The target is the N-terminal MTTase domain of RimO, the ribosomal protein uS12 methylthiotransferase of Chlorobium phaeobacteroides: RSIFLLSLGCSKNTVDSERLIGQARRKGLSFTNEPDEADIVIINTCGFIADAKTESIDEILAAAEKRKNGEIEALYVMGCLSALYAAELRAELPEVDRFFGTADLPEILNILGTAYD

The starting binder is a nanobody, numbered sequentially along its chain: QVQLQESGGGLVQPGGSLRLSCAASGFRISTRAMGWFRQAPGKEREFVAASLSLIGDTNYADSVKGRFTISTDNAKNTVYLQMNSLNSGDTAVYYCAAAKRYRTMARGSLDPDYWGQGTQVTVSS

Predicted starting complex, target first:
């Protein structure tokens, strides 16, 4: 099972994405740079400026279509757009399996299904 | 099938108000950038208003800002345009529109993918 992580917007999101990847790899999770090979998609969103907000929404909508069509097994959305608009997005995008804020790395890692004995 | 059906047009006196509705079917309006355009006789179709309901953003043409309000009711899958303080320059056929990409509607620079049939608004004494 492989994960594609899309990091949008800003250098803070890049740092947060690198932390997620590093911690997930220590737990044995695999990442791919090929979106068409991924079983799980994570979108790390930006919500500070109008262009970044609309870019983030457009990417979420594209990934939600893949989820609806069975092309991916799970779709997760994180980052500041997710934190700011969680209620609105959750209400209208049931294809997204979970929404996370900017500080939810342990919860994201638990959801990704890593088992430790 | 995607359909957009406008209603609520009519004749109104200067200074009056009118509320247009756009009922959508075949898609959820929350997954599209929704907007209103208008076309006066002999003129190009022009942007009026857009709504990006997932994030609550709206945008208006300068000529209608402060007088018109776009809103959505996602449960009814319907977009509204409340038009107040109407003047003769607002006389036009008003079209509901939808774009698959949020970015095209957010800038008032549109390549809408779907159009309604239009509803006539006439401001006349």
């Amino acid at each position: 099972r492989s994960i594609f992580l899309l990091s949008l917007g800003c250098s803070k999101n890049t740092v947060d994405s690198e932390r997620l990847i590093g911690q997930a790899r220590r737990k044995g999770l695999s990442f791919t740079n090929e979106p068409d090979e991924a079983d799980i998609v994570i979108i790390n969103t930006c919500g500070f400026i109008a262009d970044a907000k609309t870019e983030s929404i457009d990417e979420i909508l594209a990934a939600a279509e893949k989820r609806k069509n069975g092309e991916i097994e799970a779709l997760y959305v994180m980052g500041c757009l997710s934190a700011l608009y969680a209620a609105e997005l959750r209400a209208e995008l049931p294809e997204v399996d979970r929404f996370f804020g900017t500080a939810d790395l342990p919860e994201i890692l638990n959801i990704l299904g890593t088992a430790y004995d | 099938q995607v359909q957009l059906q406008e209603s609520g047009g009519g004749l109104v006196q200067p200074g009056g108000s009118l509320r247009l509705s756009c009922a959508a079917s075949g898609f959820r309006i929350s997954t599209r950038a929704m907007g209103w355009f208008r076309q006066a006789p002999g003129k190009e179709r022009e942007f009026v208003a857009a709504s990006l309901s997932l994030i609550g953003d709206t945008n208006y043409a300068d000529s209608v800002k402060g007088r018109f309000t776009i809103s959505t009711d996602n449960a009814k899958n319907t977009v509204y345009l409340q038009m107040n303080s109407l003047n003769s320059g607002d006389t036009a056929v008003y079209y509901c529109a939808a774009a698959k990409r949020y970015r095209t509607m957010a800038r008032g620079s549109l390549d809408p993918d779907y159009w309604g049939q239009g509803t006539q608004v006439t401001v006349s004494s």

The site spans two helical stretches of the target, Lys53 to Leu61 and Leu81 to Glu92, and the loop that follows. It offers hydrophobic side chains (Ile57, Leu61, Tyr85, Leu89) alongside acidic ones (Asp58, Glu88, Glu92). The binder's CDR1 loop starts beside target Leu61 and Glu92, CDR2 bridges the two stretches, and CDR3 lies along target Thr54 and Asp58.

All structures and binding changes here are computed predictions, not laboratory measurements. Each mutant is made from the working design, meaning the best one so far.

Would R28Y, R101K and R107Y together disrupt binding to the target? Yes, predicted binding is severely disrupted. In the starting binder, Arg28 in CDR1 forms a salt bridge with target Glu95, while Arg101 and Arg107 in CDR3 pair with target Asp58 and Asp51. Losing positive charge near an acidic surface may hurt, but the mutant cannot be placed reliably, and no single mutation can be blamed.

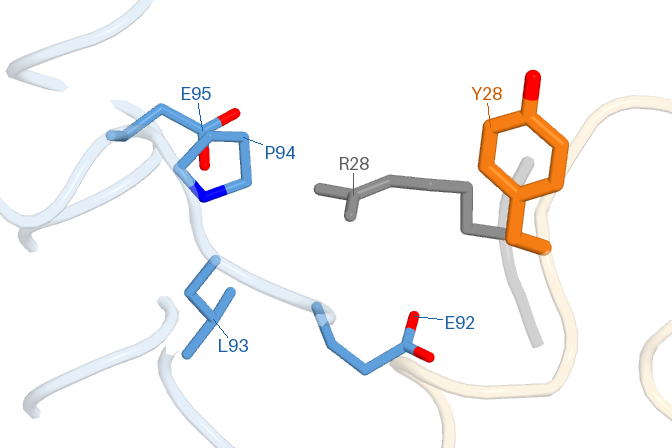
R28Y near target Glu92 and Glu95, with the old side chain in gray, the new one in orange and target residues in blue. Throughout, dashed lines are the polar contacts of just the one model drawn; the text counts only contacts that most of the models share.

Following R28K, how does the binder compare with the working design? It is predicted to bind better, and the mutation is carried forward. Lys28 keeps the positive charge and the hydrogen bond to the backbone of target Glu92, but gives up the salt bridge with Glu95. These contacts do not explain the gain.

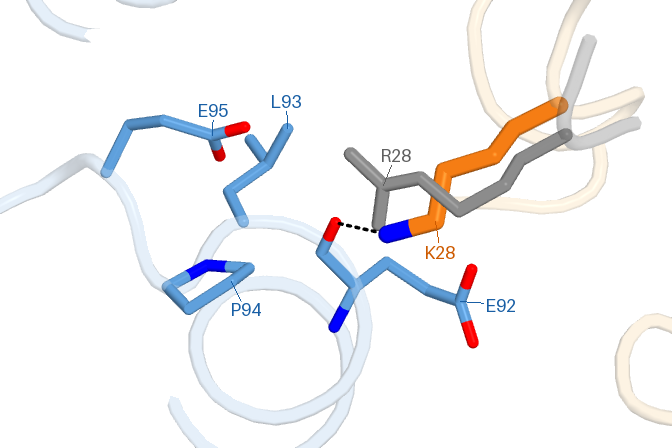
R28K beside target Glu92, Leu93, Pro94 and Glu95.

Where does the L54M mutant stand relative to the working design? It falls behind in predicted binding, so leucine stays. In this design, Leu54 in CDR2 rests against target Leu89 and Glu92. Methionine also reaches Ile57 and Leu93, while binder Arg103 loses touch with target Glu55. Touching more residues need not mean a better fit, and the more flexible methionine may cost more to hold in place.

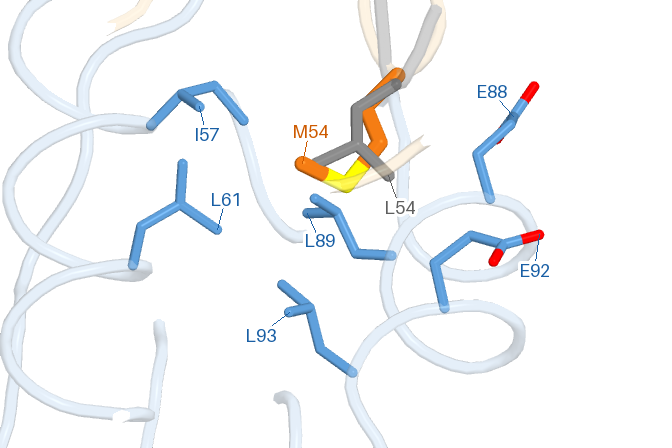
L54M among target Ile57, Leu89, Glu92 and Leu93.

Would combining T31L, I55L and G56R weaken binding? No, predicted binding improves, and all three join the working design. In CDR1, Leu31 keeps threonine's contact with target Leu61 and extends to Glu92 and Leu93. In CDR2, Leu55 adds target Thr54 to the Lys53, Ile57 and Tyr85 that isoleucine touches. Where Gly56 has no stable partner, Arg56 lies against target Tyr85 and forms a salt bridge with Glu88.

The added packing and charge pairing plausibly outweigh the losses elsewhere: the salt bridge from binder Asp57 to target Lys53, and the contacts of binder Asn74 and Arg103 with target Glu92 and Glu55, respectively.

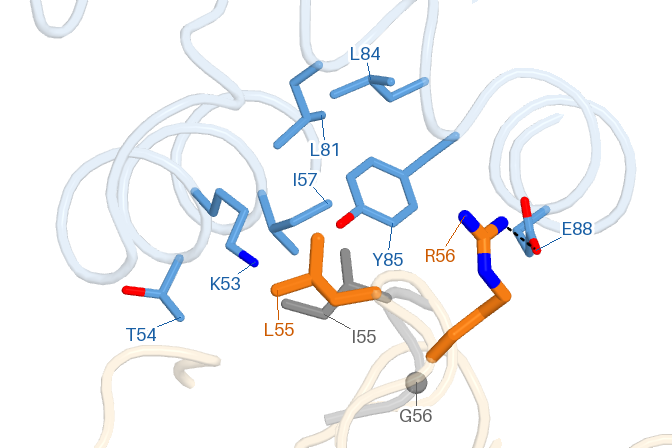
I55L and G56R with target Lys53, Thr54, Ile57, Tyr85 and Glu88.

After L31M and L54I, how does binding compare with that of the working design? It is predicted to be far worse, and neither mutation is kept. Met31 still touches target Leu61 and Leu93 but loses Glu92. Leu54 now meets target Ile57, Leu89 and Glu92, of which Ile54 retains only Leu89, and binder Arg101 also comes away from target Asp58. Isoleucine branches closer to the backbone than leucine and may fit poorly, though its effect cannot be separated from that of Met31.

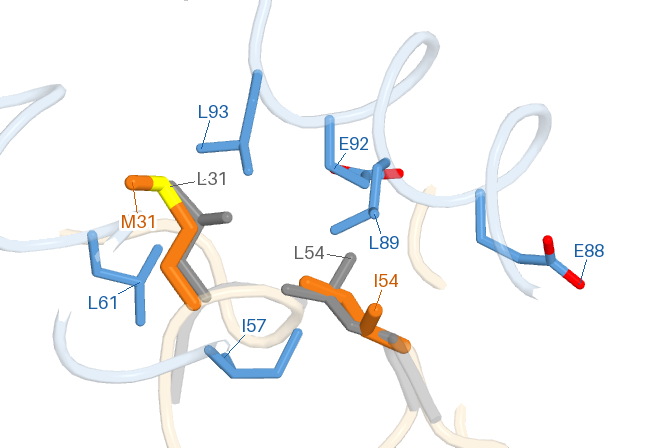
L54I and L31M with target Ile57, Leu61, Leu89, Glu92 and Leu93.

Where does L54Q leave the binder relative to the working design? Far behind in predicted binding, so it is set aside. Gln54 stays against target Ile57 and Leu89 but loses leucine's contact with Glu92. A likely cost is burying a polar amide beside hydrophobic side chains that cannot replace its hydrogen bonds to water.

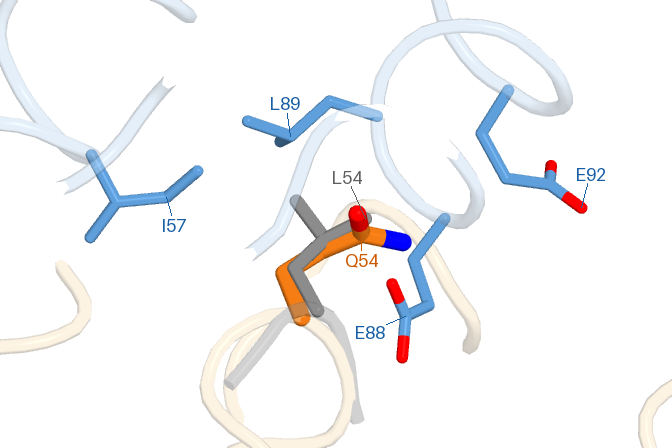
L54Q beside target Ile57, Glu88, Leu89 and Glu92.

Would L31H with S53W disrupt binding? No, the pair enhances predicted binding, and both are carried forward. His31 keeps the contact with target Leu61 and trades leucine's packing against Glu92 and Leu93 for a hydrogen bond to the Glu92 backbone. In CDR2, Ser53 only grazes target Glu88, whereas Trp53 lies against both Glu88 and Glu92.

Elsewhere, binder Arg56 gains a hydrogen bond to the backbone of target Leu84. Binder Asn74 returns to target Glu92, while binder Lys28 loses a salt bridge it has acquired with that residue. The broad tryptophan ring and the new hydrogen bonds may both help, but neither mutation is tested alone.

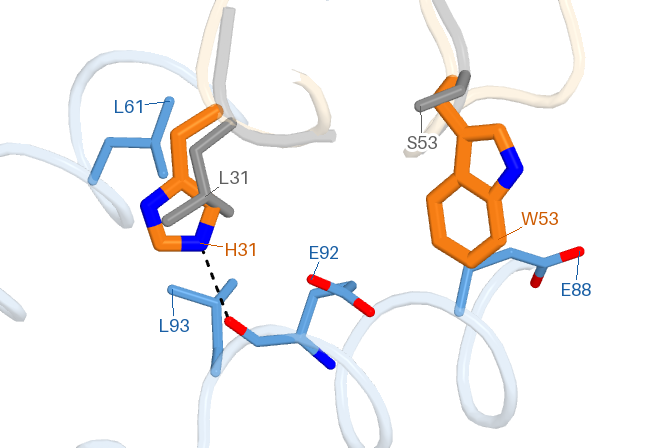
L31H and S53W with target Leu61, Glu88, Glu92 and Leu93.

With R101K, Y102S and R103T in CDR3, how does the binder compare with the working design? It is expected to bind far worse, and the loop stays as it was. Lys101 scarcely reaches target Asp58, against which the arginine rests. Ser102 keeps tyrosine's contact with target Thr54 and adds a hydrogen bond to Asp58, but loses Ile57. Thr103 still touches target Thr54 but lacks arginine's backbone hydrogen bond to Asp58.

Binder Leu55 picks up target Leu81, and binder Asn74 leaves target Glu92. Taken together, the smaller CDR3 side chains probably cover the helix less well.

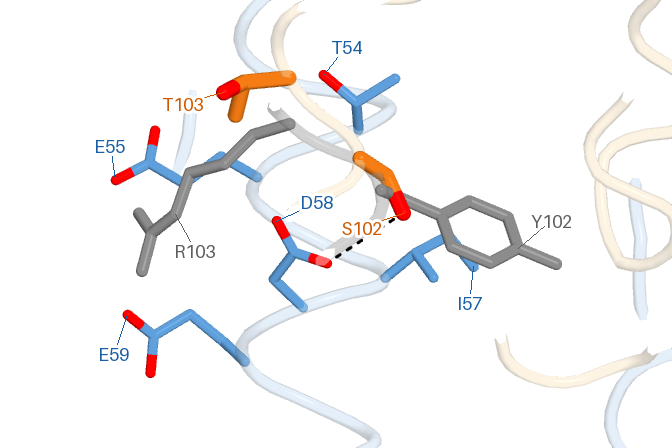
Y102S and R103T facing target Thr54, Ile57 and Asp58.

Where does the L54P mutant stand against the working design? Its predicted binding is far behind, and it is dropped. Pro54 retains target Ile57 and Leu89 but not Glu88 and Glu92, both of which Leu54 now touches. Its neighbors suffer too: Leu55 loses target Thr54, and Arg56 loses its hydrogen bond to target Leu84 and its packing against Glu88. Proline's constrained backbone may distort CDR2, a cost apparently not repaid by restored salt bridges from binder Lys28 and Asp57 to target Glu92 and Lys53.

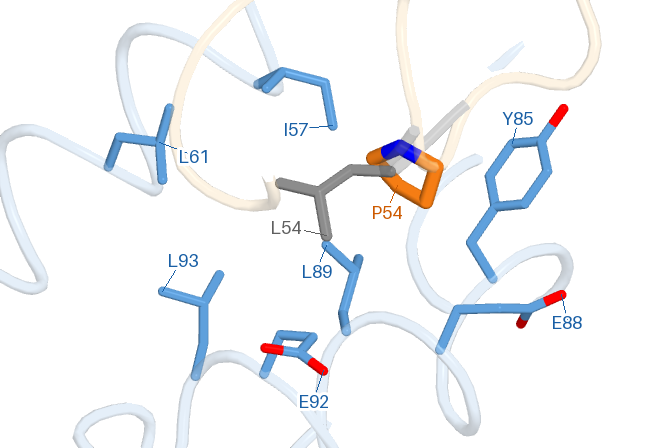
L54P among target Ile57, Tyr85, Glu88, Leu89 and Glu92.

Would L52A, Y102N and R107Y impair binding? Yes, predicted binding drops sharply, and none is kept. In the working design, Leu52 in CDR2 only brushes target Thr54 and Arg107 has no lasting contact, while Tyr102 sits against target Thr54 and Ile57. That makes the lost aromatic ring a reasonable suspect, but the mutations come together and the mutant's position on the target is too uncertain to interpret.

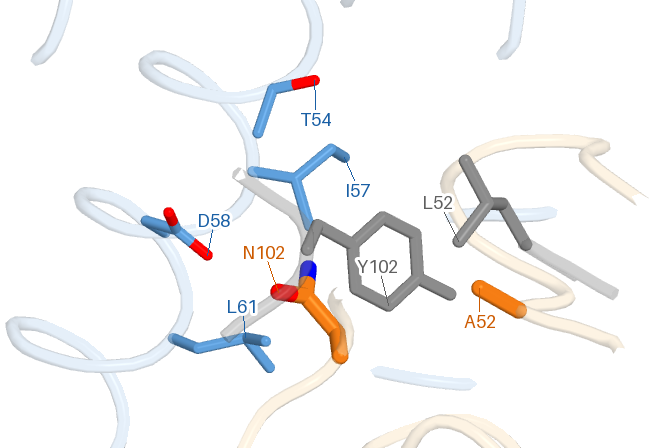
Y102N and L52A near target Thr54, Ile57, Asp58 and Leu61.

Following H31R, how does the binder fare against the working design? It is predicted to bind worse, so histidine stays. Arg31 preserves the hydrogen bond to the backbone of target Glu92 and adds a salt bridge with Glu95, but leaves Leu61. Binder Asn74 also loses target Glu92. This suggests that covering the target's leucine is worth more here than another charge pair.

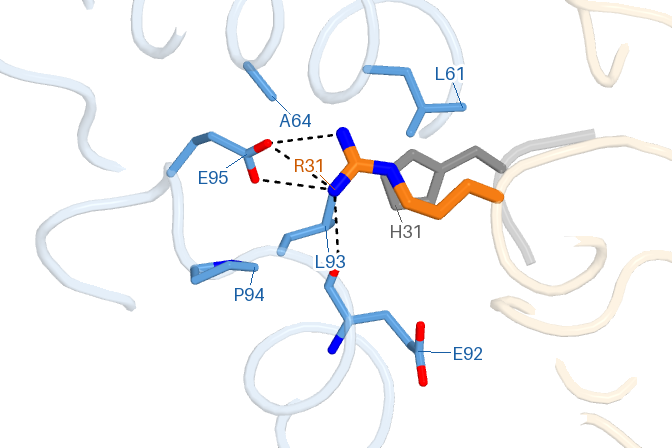
H31R with target Leu61, Glu92 and Glu95.

Where do S30D, Y102V and R103W put the binder relative to the working design? Far behind in predicted binding, and all three are discarded. Ser30 in CDR1 hydrogen-bonds to target Glu92, which an aspartate could repel. In CDR3, valine offers less surface than Tyr102 to target Thr54 and Ile57, and a bulky tryptophan could disturb the backbone hydrogen bond that Arg103 makes to target Asp58. With no dependable model of the mutant complex, these remain possibilities.

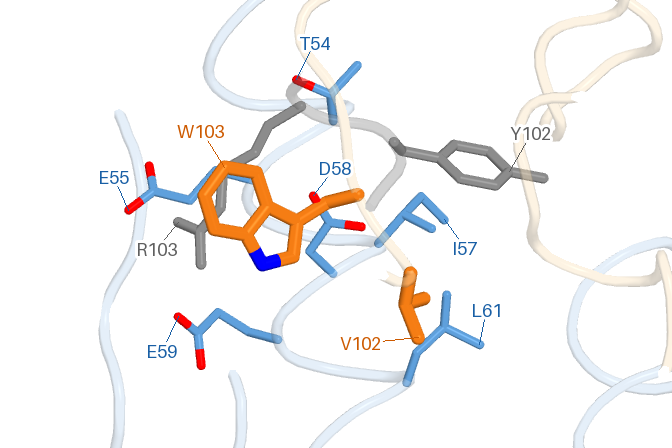
R103W and Y102V, laid onto the earlier design's pose, near target Thr54, Ile57 and Asp58.

Would S30T disrupt binding? No, predicted binding looks about the same, and the working design keeps serine. Thr30 also carries a hydroxyl, and it preserves both the hydrogen bond and the packing with target Glu92. That glutamate gains a salt bridge with binder Lys28 and loses contact with binder Asn74, with no evident net effect.

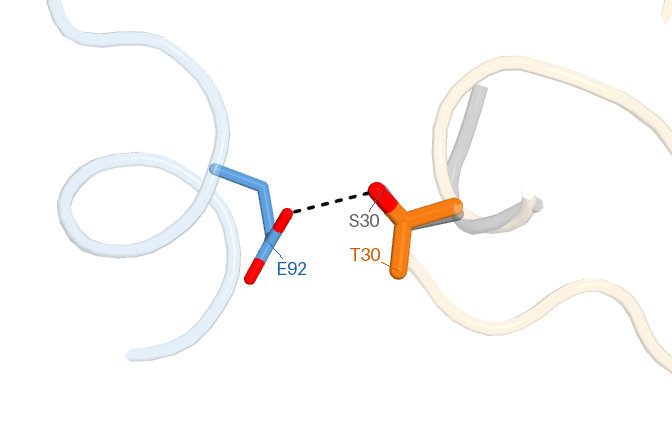
S30T beside target Glu92.

After R56G, how does the binder compare with the working design? It is predicted to bind far worse, so arginine stays. Returning to glycine removes the salt bridge with target Glu88, the packing against Tyr85 and Glu88, and the hydrogen bond to the Leu84 backbone. Binder Leu54 loses target Glu88 as well. This reversal isolates one member of the earlier triple mutant and supports a major role for Arg56 in the present design.

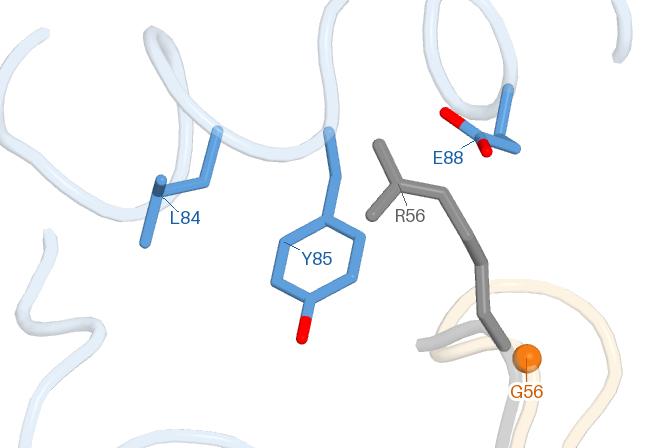
R56G with target Leu84, Tyr85 and Glu88.

Where does a mutant with K28N, L52Q and R107A stand relative to the working design? Far behind in predicted binding, and it is not adopted. Asn28 hydrogen-bonds to target Glu92, though no longer to its backbone as Lys28 does, and binder Asn74 loses that glutamate. Binder position 52 still only skims target Thr54, and position 107 has no regular partner before or after. These modest shifts do not explain so large a drop, though removing two positive charges may weaken attraction to the acidic site.

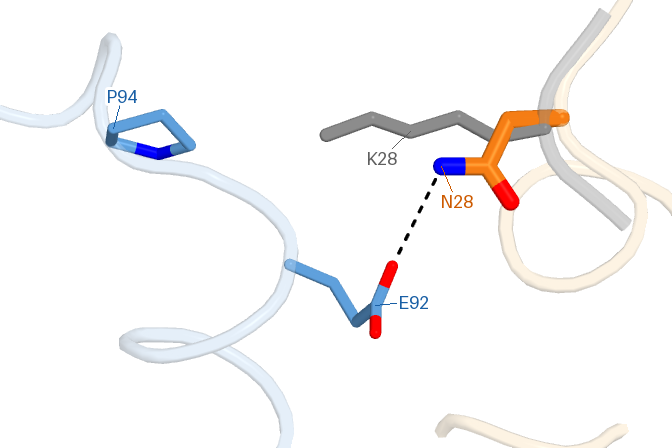
K28N near target Glu92 and Pro94.

The best design overall carries R28K, T31H, S53W, I55L and G56R. It is predicted to bind far better than the start, and its interface is modelled with confidence. Its sequence is: QVQLQESGGGLVQPGGSLRLSCAASGFKISHRAMGWFRQAPGKEREFVAASLWLLRDTNYADSVKGRFTISTDNAKNTVYLQMNSLNSGDTAVYYCAAAKRYRTMARGSLDPDYWGQGTQVTVSS

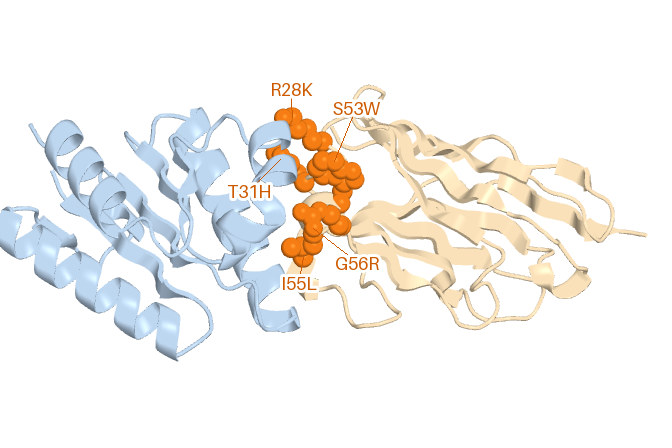
The whole final complex, with the target in pale blue, the binder in pale orange and side chains that differ from the start as orange spheres.

The predictions favor a binder whose CDR2 covers the target's hydrophobic patch and engages the acids beside it. At position 54, leucine suits target Ile57 and Leu89 better than methionine, glutamine or proline. At 56, arginine supplies the length and charge to reach target Leu84, Tyr85 and Glu88. The large ring of Trp53 and the aliphatic Leu55 add packing, although each is supported only in combination with other mutations.

In CDR1, the predictions favor hydrogen bonding to target Glu92, with lysine at 28, a small hydroxyl side chain at 30, and at 31 a histidine that also covers target Leu61. In CDR3 they favor keeping Arg101, the aromatic Tyr102 and Arg103 along target Thr54, Ile57 and Asp58, on evidence from combined mutations only. They argue against shrinking those side chains, stripping positive charge from the loops, or giving up hydrophobic contact merely to add a salt bridge.